# Tuning a helical minibinder against a Nostoc C1q domain

The surface this binder covered was mostly a stretch of β-strands, with aromatic and aliphatic side chains lying among charged ones and loops at the edges. It belongs to a C1q domain-containing protein from an unclassified Nostoc, and the 63-residue minibinder laid two helices across it. All structures and binding effects described here were computed, not measured at the bench.

Target: MPLFQTVSGTSIQYIQLLDSRSSGTQGGSFTANAWSPRPINTIATDETGLVTLSTNTFVLPAGKYWLDCKAAFYLGNAQRLRLQNTTDNTTILLGMSVWNFVSASDFINTLSGMFTISAAKNLQIQYRVNSTNLQSPNLGDATSFSVNEIYLMADLFKLS

Starting binder: MELTPEEEREIEEAADRWVDRWVALQEPDLADYTKEQRDEIRAQARSSMVESLQELVLDDKAQ

This is the structural model for those sequences.
């Protein structure tokens, strides 16, 4: 039998998660003054075949990741995102500080960074706002262009 | 520390898969652009993602 050497190579696997709604459907109201899950209802792609999604919570296998996440906010005043490991109750990434004071427009908050998890973990993308102005477009206002509304887009890349 | 040709290929291919999906999500907003403008928008988005993936791979090699 031929001698086999291990061949080390890098493989990048792409995962995309969305909050996707039918055209005209608004994103929903905030829960204020507490870290709360952003809705996530769609696995648009999963090249690992191992991601699961239930009740705004996704499970990622162990590995090293890059996350790029964008999410719509309307009138949150102080607004932040974080990536939370809900299995261990630890914050993995913390997003930029943003204020949204102007009515009748959405703002996009971002969350990005590298992270490593050593075992499969339950994760959420969470938001926190200090607004008391709770309205149905808080988590995104509809454009109504006869295509799905997208209020959160999370792109993850996993090294194998 | 440098990227190998294999790593560069993996990065480029992952960026391609991402940008195809990103462009599909932008289609309603891109309808009024010329093909040349859409190609440039695609190229800029792709290049930005390539840079991010390069950072990911280089960070892993440094570990």
């Amino acid at each position: 039998m031929p001698l086999f050497q291990t061949v080390s190579g890098t493989s990048i696997q792409y995962i995309q998660l969305l909050d996707s709604r039918s055209s005209g459907t608004q994103g929903g109201s905030f829960t204020a003054n507490a870290w709360s899950p952003r809705p996530i209802n769609t696995i648009a792609t999963d090249e690992t075949g191992l991601v699961t999604l239930s009740t705004n919570t996704f499970v990622l296998p162990a590995g090293k990741y890059w996350l790029d996440c964008k999410a719509a906010f309307y009138l949150g005043n102080a607004q932040r995102l974080r990536l939370q490991n809900t299995t261990d109750n630890t914050t993995i990434l913390l997003g930029m500080s943003v204020w949204n004071f102007v009515s009748a427009s959405d703002f996009i908050n971002t969350l990005s960074g590298m992270f490593t998890i050593s075992a499969a973990k339950n994760l959420q993308i969470q938001y926190r706002v200090n607004s008391t102005n709770l309205q149905s477009p808080n988590l995104g206002d509809a454009t109504s262009f006869s295509v799905n509304e997208i209020y959160l887009m999370a792109d993850l890349f996993k090294l194998s | 520390m440098e990227l190998t040709p294999e790593e560069e290929r993996e990065i480029e291919e992952a960026a391609d898969r991402w940008v195809d999906r990103w462009v599909a999500l932008q289609e309603p907003d891109l309808a009024d652009y010329t093909k040349e403008q859409r190609d440039e928008i695609r190229a800029q988005a792709r290049s930005s993602m390539v840079e991010s993936l390069q950072e990911l791979v280089l960070d892993d090699k440094a570990q």

The binder's first helix ran over the target's I12, Y14 and D155 toward M153 and V147. Its second covered the target's K64, W66 and L159, and the two helices met over target F157. A script chose the changes, applying each set to the running best, which at first was the starting binder.

## Trial 1: S52A

Binder S52, in the second helix, rested against the target's W66. Changing it to alanine was predicted to be neutral, and the starting design stayed the running best. Alanine kept the contact with W66, which suggests that the serine hydroxyl added little beside this ring.

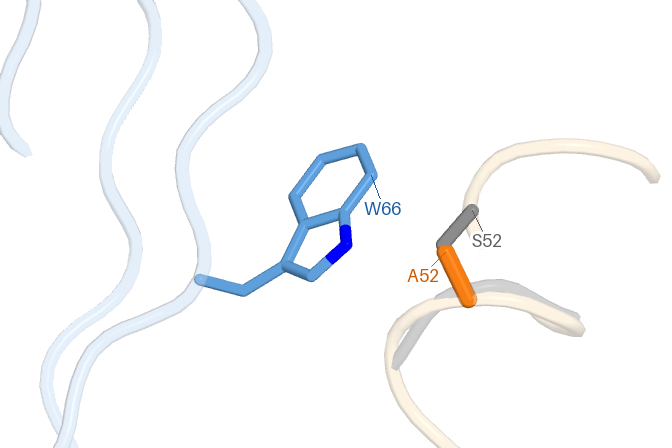
S52A beside target W66, with the old side chain gray, the new one orange and target residues blue, as in all the close-ups. The close-ups each come from a single predicted structure, whose polar contacts are dashed; the text follows the consensus of the predictions, so the two can differ.

## Trial 2: W18K/D60R

Binder W18 lay against the target's Y14, D155 and F157 and hydrogen-bonded to D155, while binder D60 touched target K64 and L159. The pair of changes was predicted to be strongly deleterious and was dropped.

No reliable bound arrangement emerged. Lysine might pair with D155, but it has no broad ring to offer the neighbouring aromatics, and arginine at 60 would bring positive charge close to K64. Either could have been responsible.

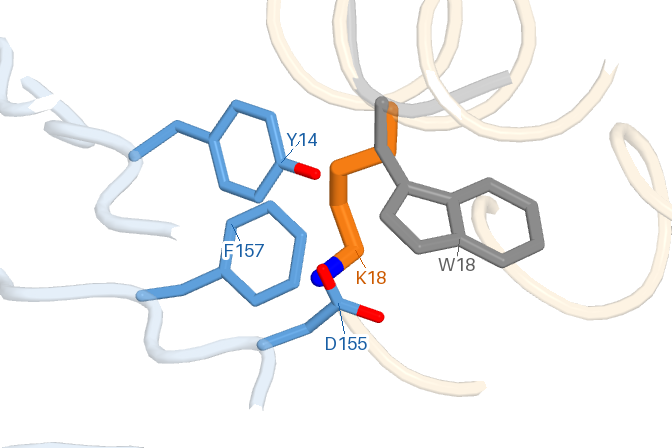
W18K with target Y14, D155 and F157, the variant overlaid on the earlier design's pose.

## Trial 3: L25F/D59E

Binder L25 contacted the target's M153. Binder D59 formed a salt bridge with target K64 and touched M114. The prediction for this variant was severely deleterious, leaving the running best unchanged.

The model could not place the binder with confidence. Both changes preserve chemical character while adding size, so the ring may have fitted poorly, or the longer acid may have disturbed the salt bridge.

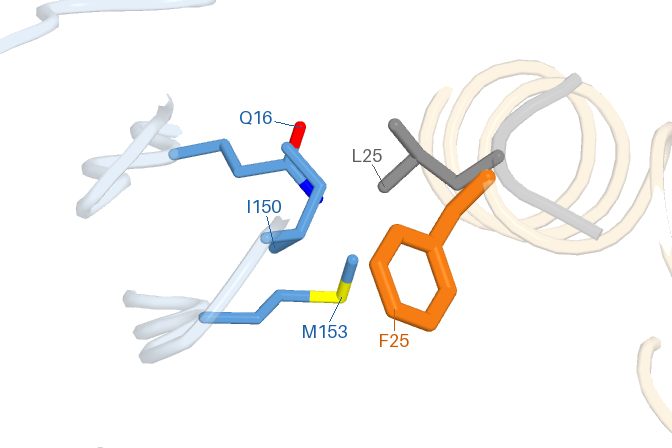
L25F with target Q16, I150 and M153.

## Trial 4: E8Q/E55A

Binder E8 had no lasting contact with the target, and E55 only grazed the target's W66 and M114. Together the changes were predicted to be beneficial, and the variant became the running best.

Q8 remained out of steady contact, and A55 just brushed M114, so the contacts do not explain the gain. Shedding two negative charges may have helped, as might alanine's preference for helices, but neither change was tested alone.

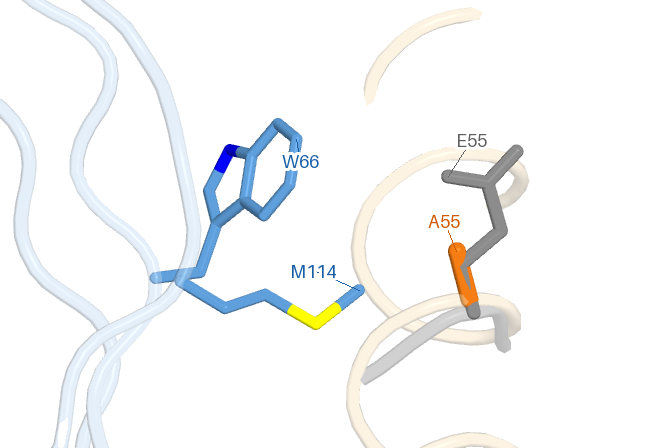
E55A with target W66 and M114.

## Trial 5: A14V

The methyl group of binder A14 sat against the target's I12 and F157. Valine here was predicted to be deleterious and was not kept.

Its binding mode was uncertain. Valine branches right next to the backbone, making it both wider than alanine and less comfortable in a helix. The first helix probably approaches the target too closely here to accept that bulk.

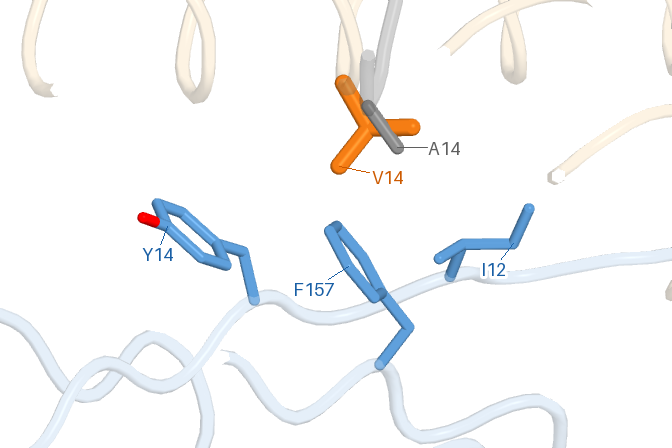
A14V with target I12, Y14 and F157.

## Trial 6: R21F

Binder R21 reached along the target's Y14, Q16, A44 and T45 and donated a hydrogen bond to the backbone of A44. A deleterious effect was predicted for phenylalanine, so arginine stayed.

The variant had no dependable docked structure. Phenylalanine cannot donate that hydrogen bond, and a rigid, nonpolar ring is probably a poor replacement for a long, flexible side chain on this partly polar patch.

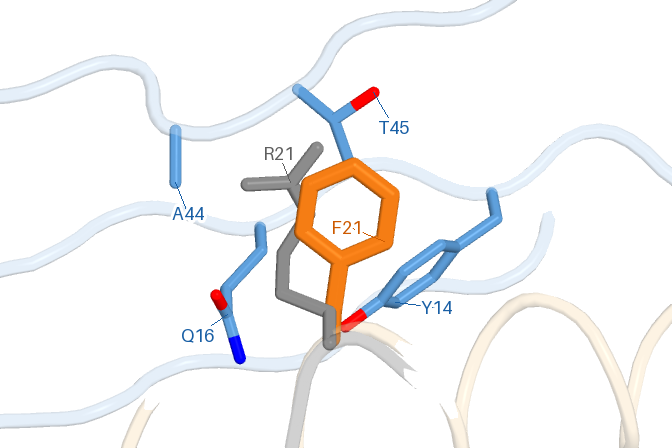
R21F with target Y14, Q16, A44 and T45.

## Trial 7: W18Y

This trial changed only binder W18, which touched the target's Y14 and F157 and both contacted and hydrogen-bonded to D155. Tyrosine was predicted to be beneficial and joined E8Q/E55A in the running best.

Y18 kept the same neighbours but lost the hydrogen bond, while binder L25 gained a contact with target L18. The smaller ring may have let the helix settle more snugly. Aromatic contact seems to have mattered more here than the bond to D155.

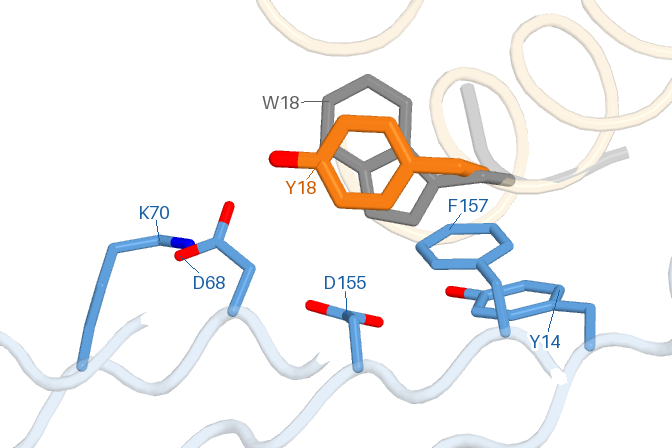
W18Y with target Y14, D68, K70, D155 and F157.

## Trial 8: E7Y/L25Y/L53I

Binder E7 skimmed the target's T10, binder L25 now lay against target L18, I150 and M153, and binder L53 rested on target F157. The combination was predicted to be highly deleterious and was discarded.

Many new contacts appeared nonetheless. Binder Y7 met the target's V7, S8, G9 and I12, and the binder's first residues attached to target V7. Y25 added a hydrogen bond to target Q16, and I53 reached target W66. But the binder shifted, and its L56 lost the target's K64, Y65 and L159. The new contacts apparently did not make up for unseating the second helix, though no single change can be blamed.

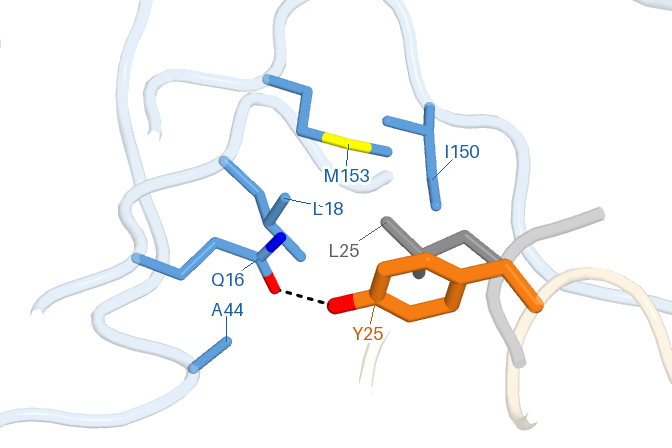
L25Y with target Q16, L18, A44, I150 and M153.

## Trial 9: E6D/R17S/L56N

Binder E6 made no steady contact. Binder R17 hydrogen-bonded to the backbone of target I12 and formed a salt bridge with target E47, and binder L56 nestled among the target's K64, Y65, W66 and L159. This set was predicted to be strongly deleterious, and the running best stood.

The complex could not be modelled reliably. Serine lacks arginine's reach and charge, and asparagine puts a polar amide on a largely hydrophobic patch, so both helices may have lost an anchor.

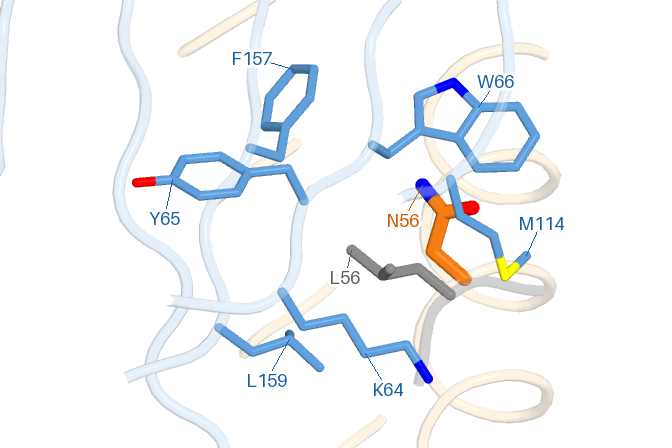
L56N with target K64, Y65, W66, M114, F157 and L159, the variant overlaid on the earlier design's pose.

## Trial 10: L56W

Here binder L56, seated against the target's K64, Y65, W66 and L159, was changed alone. Tryptophan was predicted to be markedly deleterious, and leucine was retained.

W56 spread across the target's Y65, W66, M114, F157, K158 and L159, and binder L53 gained W66. However, binder D59 lost its salt bridge with target K64, and D60 lost touch with that lysine too. The large ring probably covered extra surface at the cost of displacing the end of the helix.

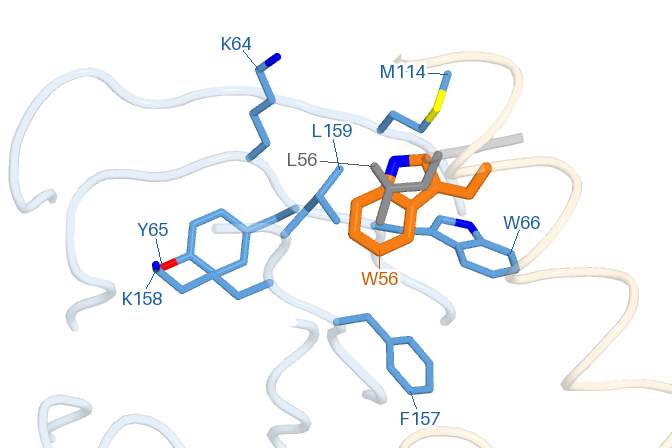
L56W with target K64, Y65, W66, M114, F157, K158 and L159.

## Trial 11: L25I/M49S/L53M

Binder L25 touched the target's L18, I150 and M153, binder M49 spanned target D68 and F157, and binder L53 also met F157. The three changes came out as deleterious in the prediction and were set aside.

I25 only brushed the target's Q16, L18 and I150, S49 kept F157 but lost D68, and M53 added target I12. Binder S52 and L56 gained F157, while R21 lost target Q16. Looser packing at 25 and 49 is a plausible cause, though these changes were not separated.

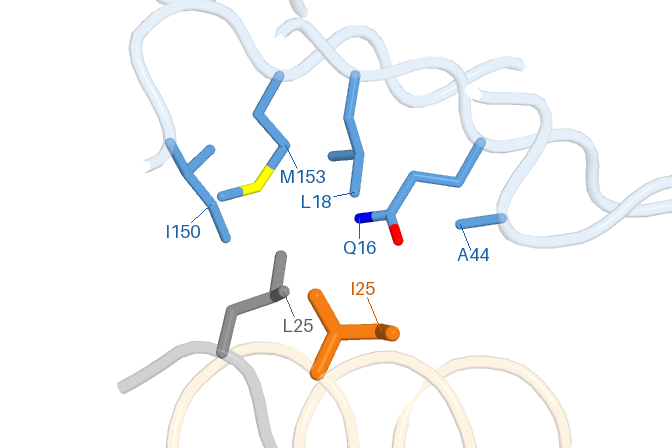
L25I with target Q16, L18, A44, I150 and M153.

## Trial 12: Y18E/L25Y

Binder Y18 lay against the target's Y14, D155 and F157, and binder L25 against target L18, I150 and M153. Changing both was predicted to be severely deleterious, so neither was carried forward.

No trustworthy pose was found. Glutamate removes the ring and would put a negative charge beside D155, a likely mismatch. Tyrosine at 25 may have contributed, since it also appeared in trial 8.

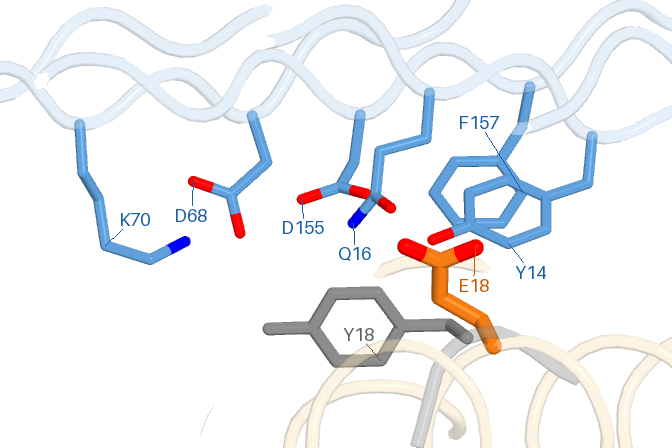
Y18E with target Y14, Q16, D68, K70, D155 and F157, the variant overlaid on the earlier design's pose.

## Trial 13: E6T

Binder E6, early in the first helix, had no persistent partner on the target. Threonine was predicted to be neutral, and the running best kept its glutamate. The new side chain made no steady contact either, as would fit a position outside the main interface.

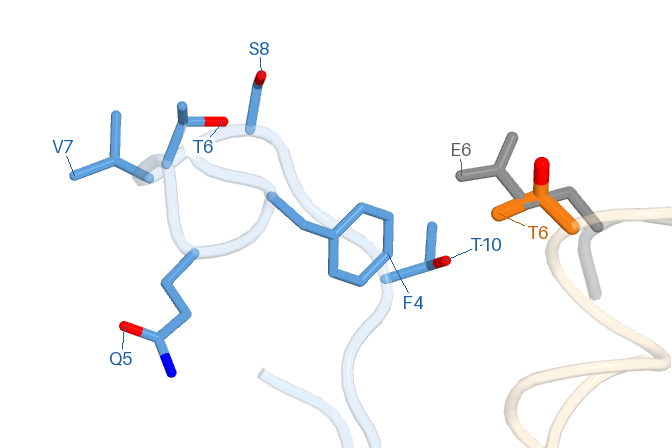
E6T on the binder with the target's F4, Q5, T6, V7, S8 and T10.

## Trial 14: W22Y/P28A/R38K

Binder W22 touched the target's M153, binder P28 met V147 in a target loop, and binder R38 had no steady contact. The prediction for the trio was beneficial, making it the new running best.

Y22 lightly touched the target's K70 and M153, A28 kept V147, and K38 still had no steady partner. These contacts offer no clear explanation. A smaller ring may have eased the fit, or removing proline may have relaxed the end of the first helix, but the credit belongs to the set.

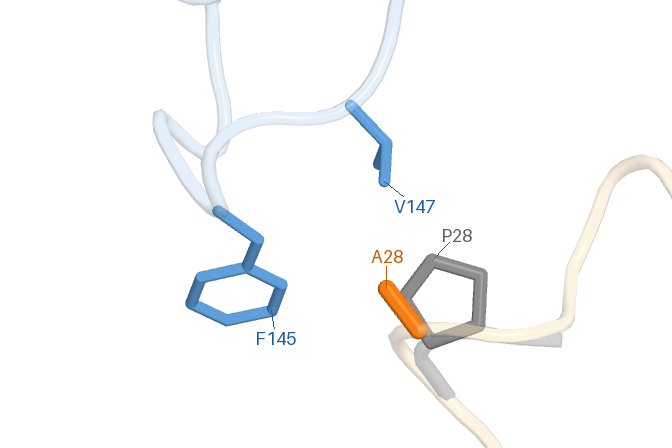
P28A with target F145 and V147.

## Trial 15: E6D/L56E

Binder E6 now grazed the target's G9, while binder L56 still sat among target K64, Y65, W66 and L159. This pair was predicted to be strongly deleterious and was not adopted.

D6 made no steady contact, and E56 touched only target W66 and M114. Binder D60 gained a salt bridge with target K64, and L53 reached W66. Binder R21 traded its hydrogen bond to target A44 for one to Q16, while binder A14 lost F157 and M49 lost D68. A charge on the hydrophobic patch is the likelier culprit, given that position 6 tolerated threonine, although aspartate there was never tested alone.

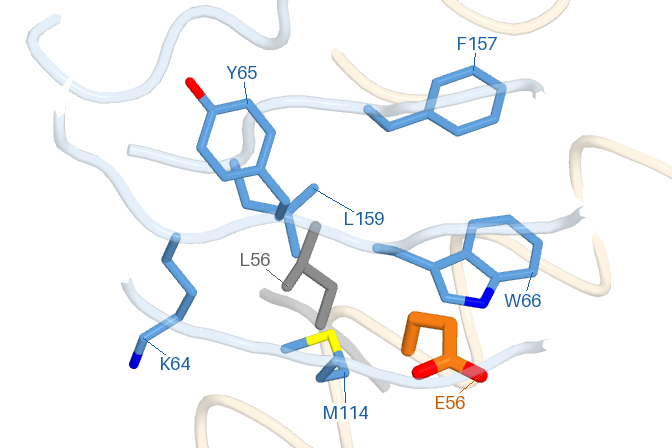
L56E with target K64, Y65, W66, M114, F157 and L159.

## Trial 16: Y18W/Y22W/A28P

These changes restored three starting residues. Binder Y18 had been touching the target's Y14, D155 and F157, Y22 brushing target K70 and M153, and A28 contacting target V147. The reversal was predicted to be highly deleterious, and the running best was kept.

W18 recovered its hydrogen bond to D155, W22 skimmed M153, and P28 held V147. Binder R21 and L56 added contacts with target A44 and M114 respectively, but binder L25 lost target L18 and M49 lost target D68. This mirrors trial 7 and suggests that tyrosine at 18 lets neighbouring side chains seat better, though positions 22 and 28 may share responsibility.

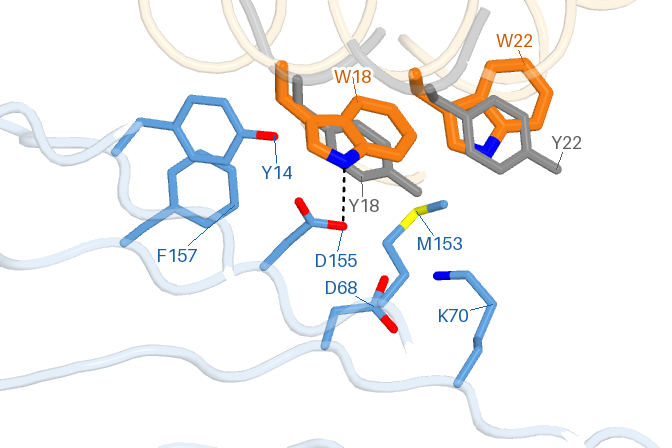
Y18W and Y22W with target Y14, D68, K70, M153, D155 and F157.

## The final design

The best design overall came from trial 14 and carried E8Q/W18Y/W22Y/P28A/R38K/E55A. It was predicted to be far better than the start, with a confidently modelled interface.

Final binder: MELTPEEQREIEEAADRYVDRYVALQEADLADYTKEQKDEIRAQARSSMVESLQALVLDDKAQ

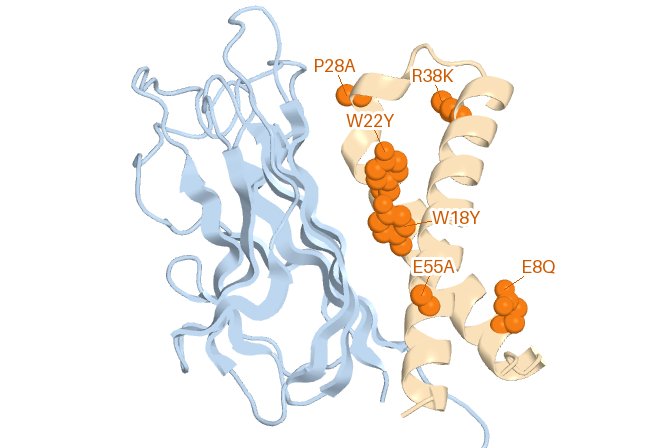
The final complex, with the target pale blue, the binder pale orange and side chains that differ from the start as orange spheres.

## What this target wants from a binder

On the binder's first helix, the predictions favor a small residue at 14, against the target's I12 and F157, and an aromatic at 18, over target Y14, D155 and F157. Tyrosine was preferred to tryptophan there, and both variants with a charge at 18 fared badly. Arginine at 21 supplied a hydrogen bond to the backbone of target A44. Binder R17, paired with target E47, and binder L25, against target L18, I150 and M153, also look worth keeping, although they were only changed alongside other positions.

On the second helix, the predictions favor leucine at 56, beside the target's W66 and L159, with binder D59 free to pair with target K64. Binder M49 and L53 covered target F157 in the best design, and position 52 accepted serine or alanine. Away from these anchors, Q8 with A55, and Y22 with A28 and K38, were favored as sets.

The predictions argue against extra bulk at binder positions 14 and 56, against phenylalanine at 21 and, less directly, against polar or charged residues at 56. Added contacts were no guarantee of better predicted binding, especially when they came at the expense of the second helix's hold near target K64.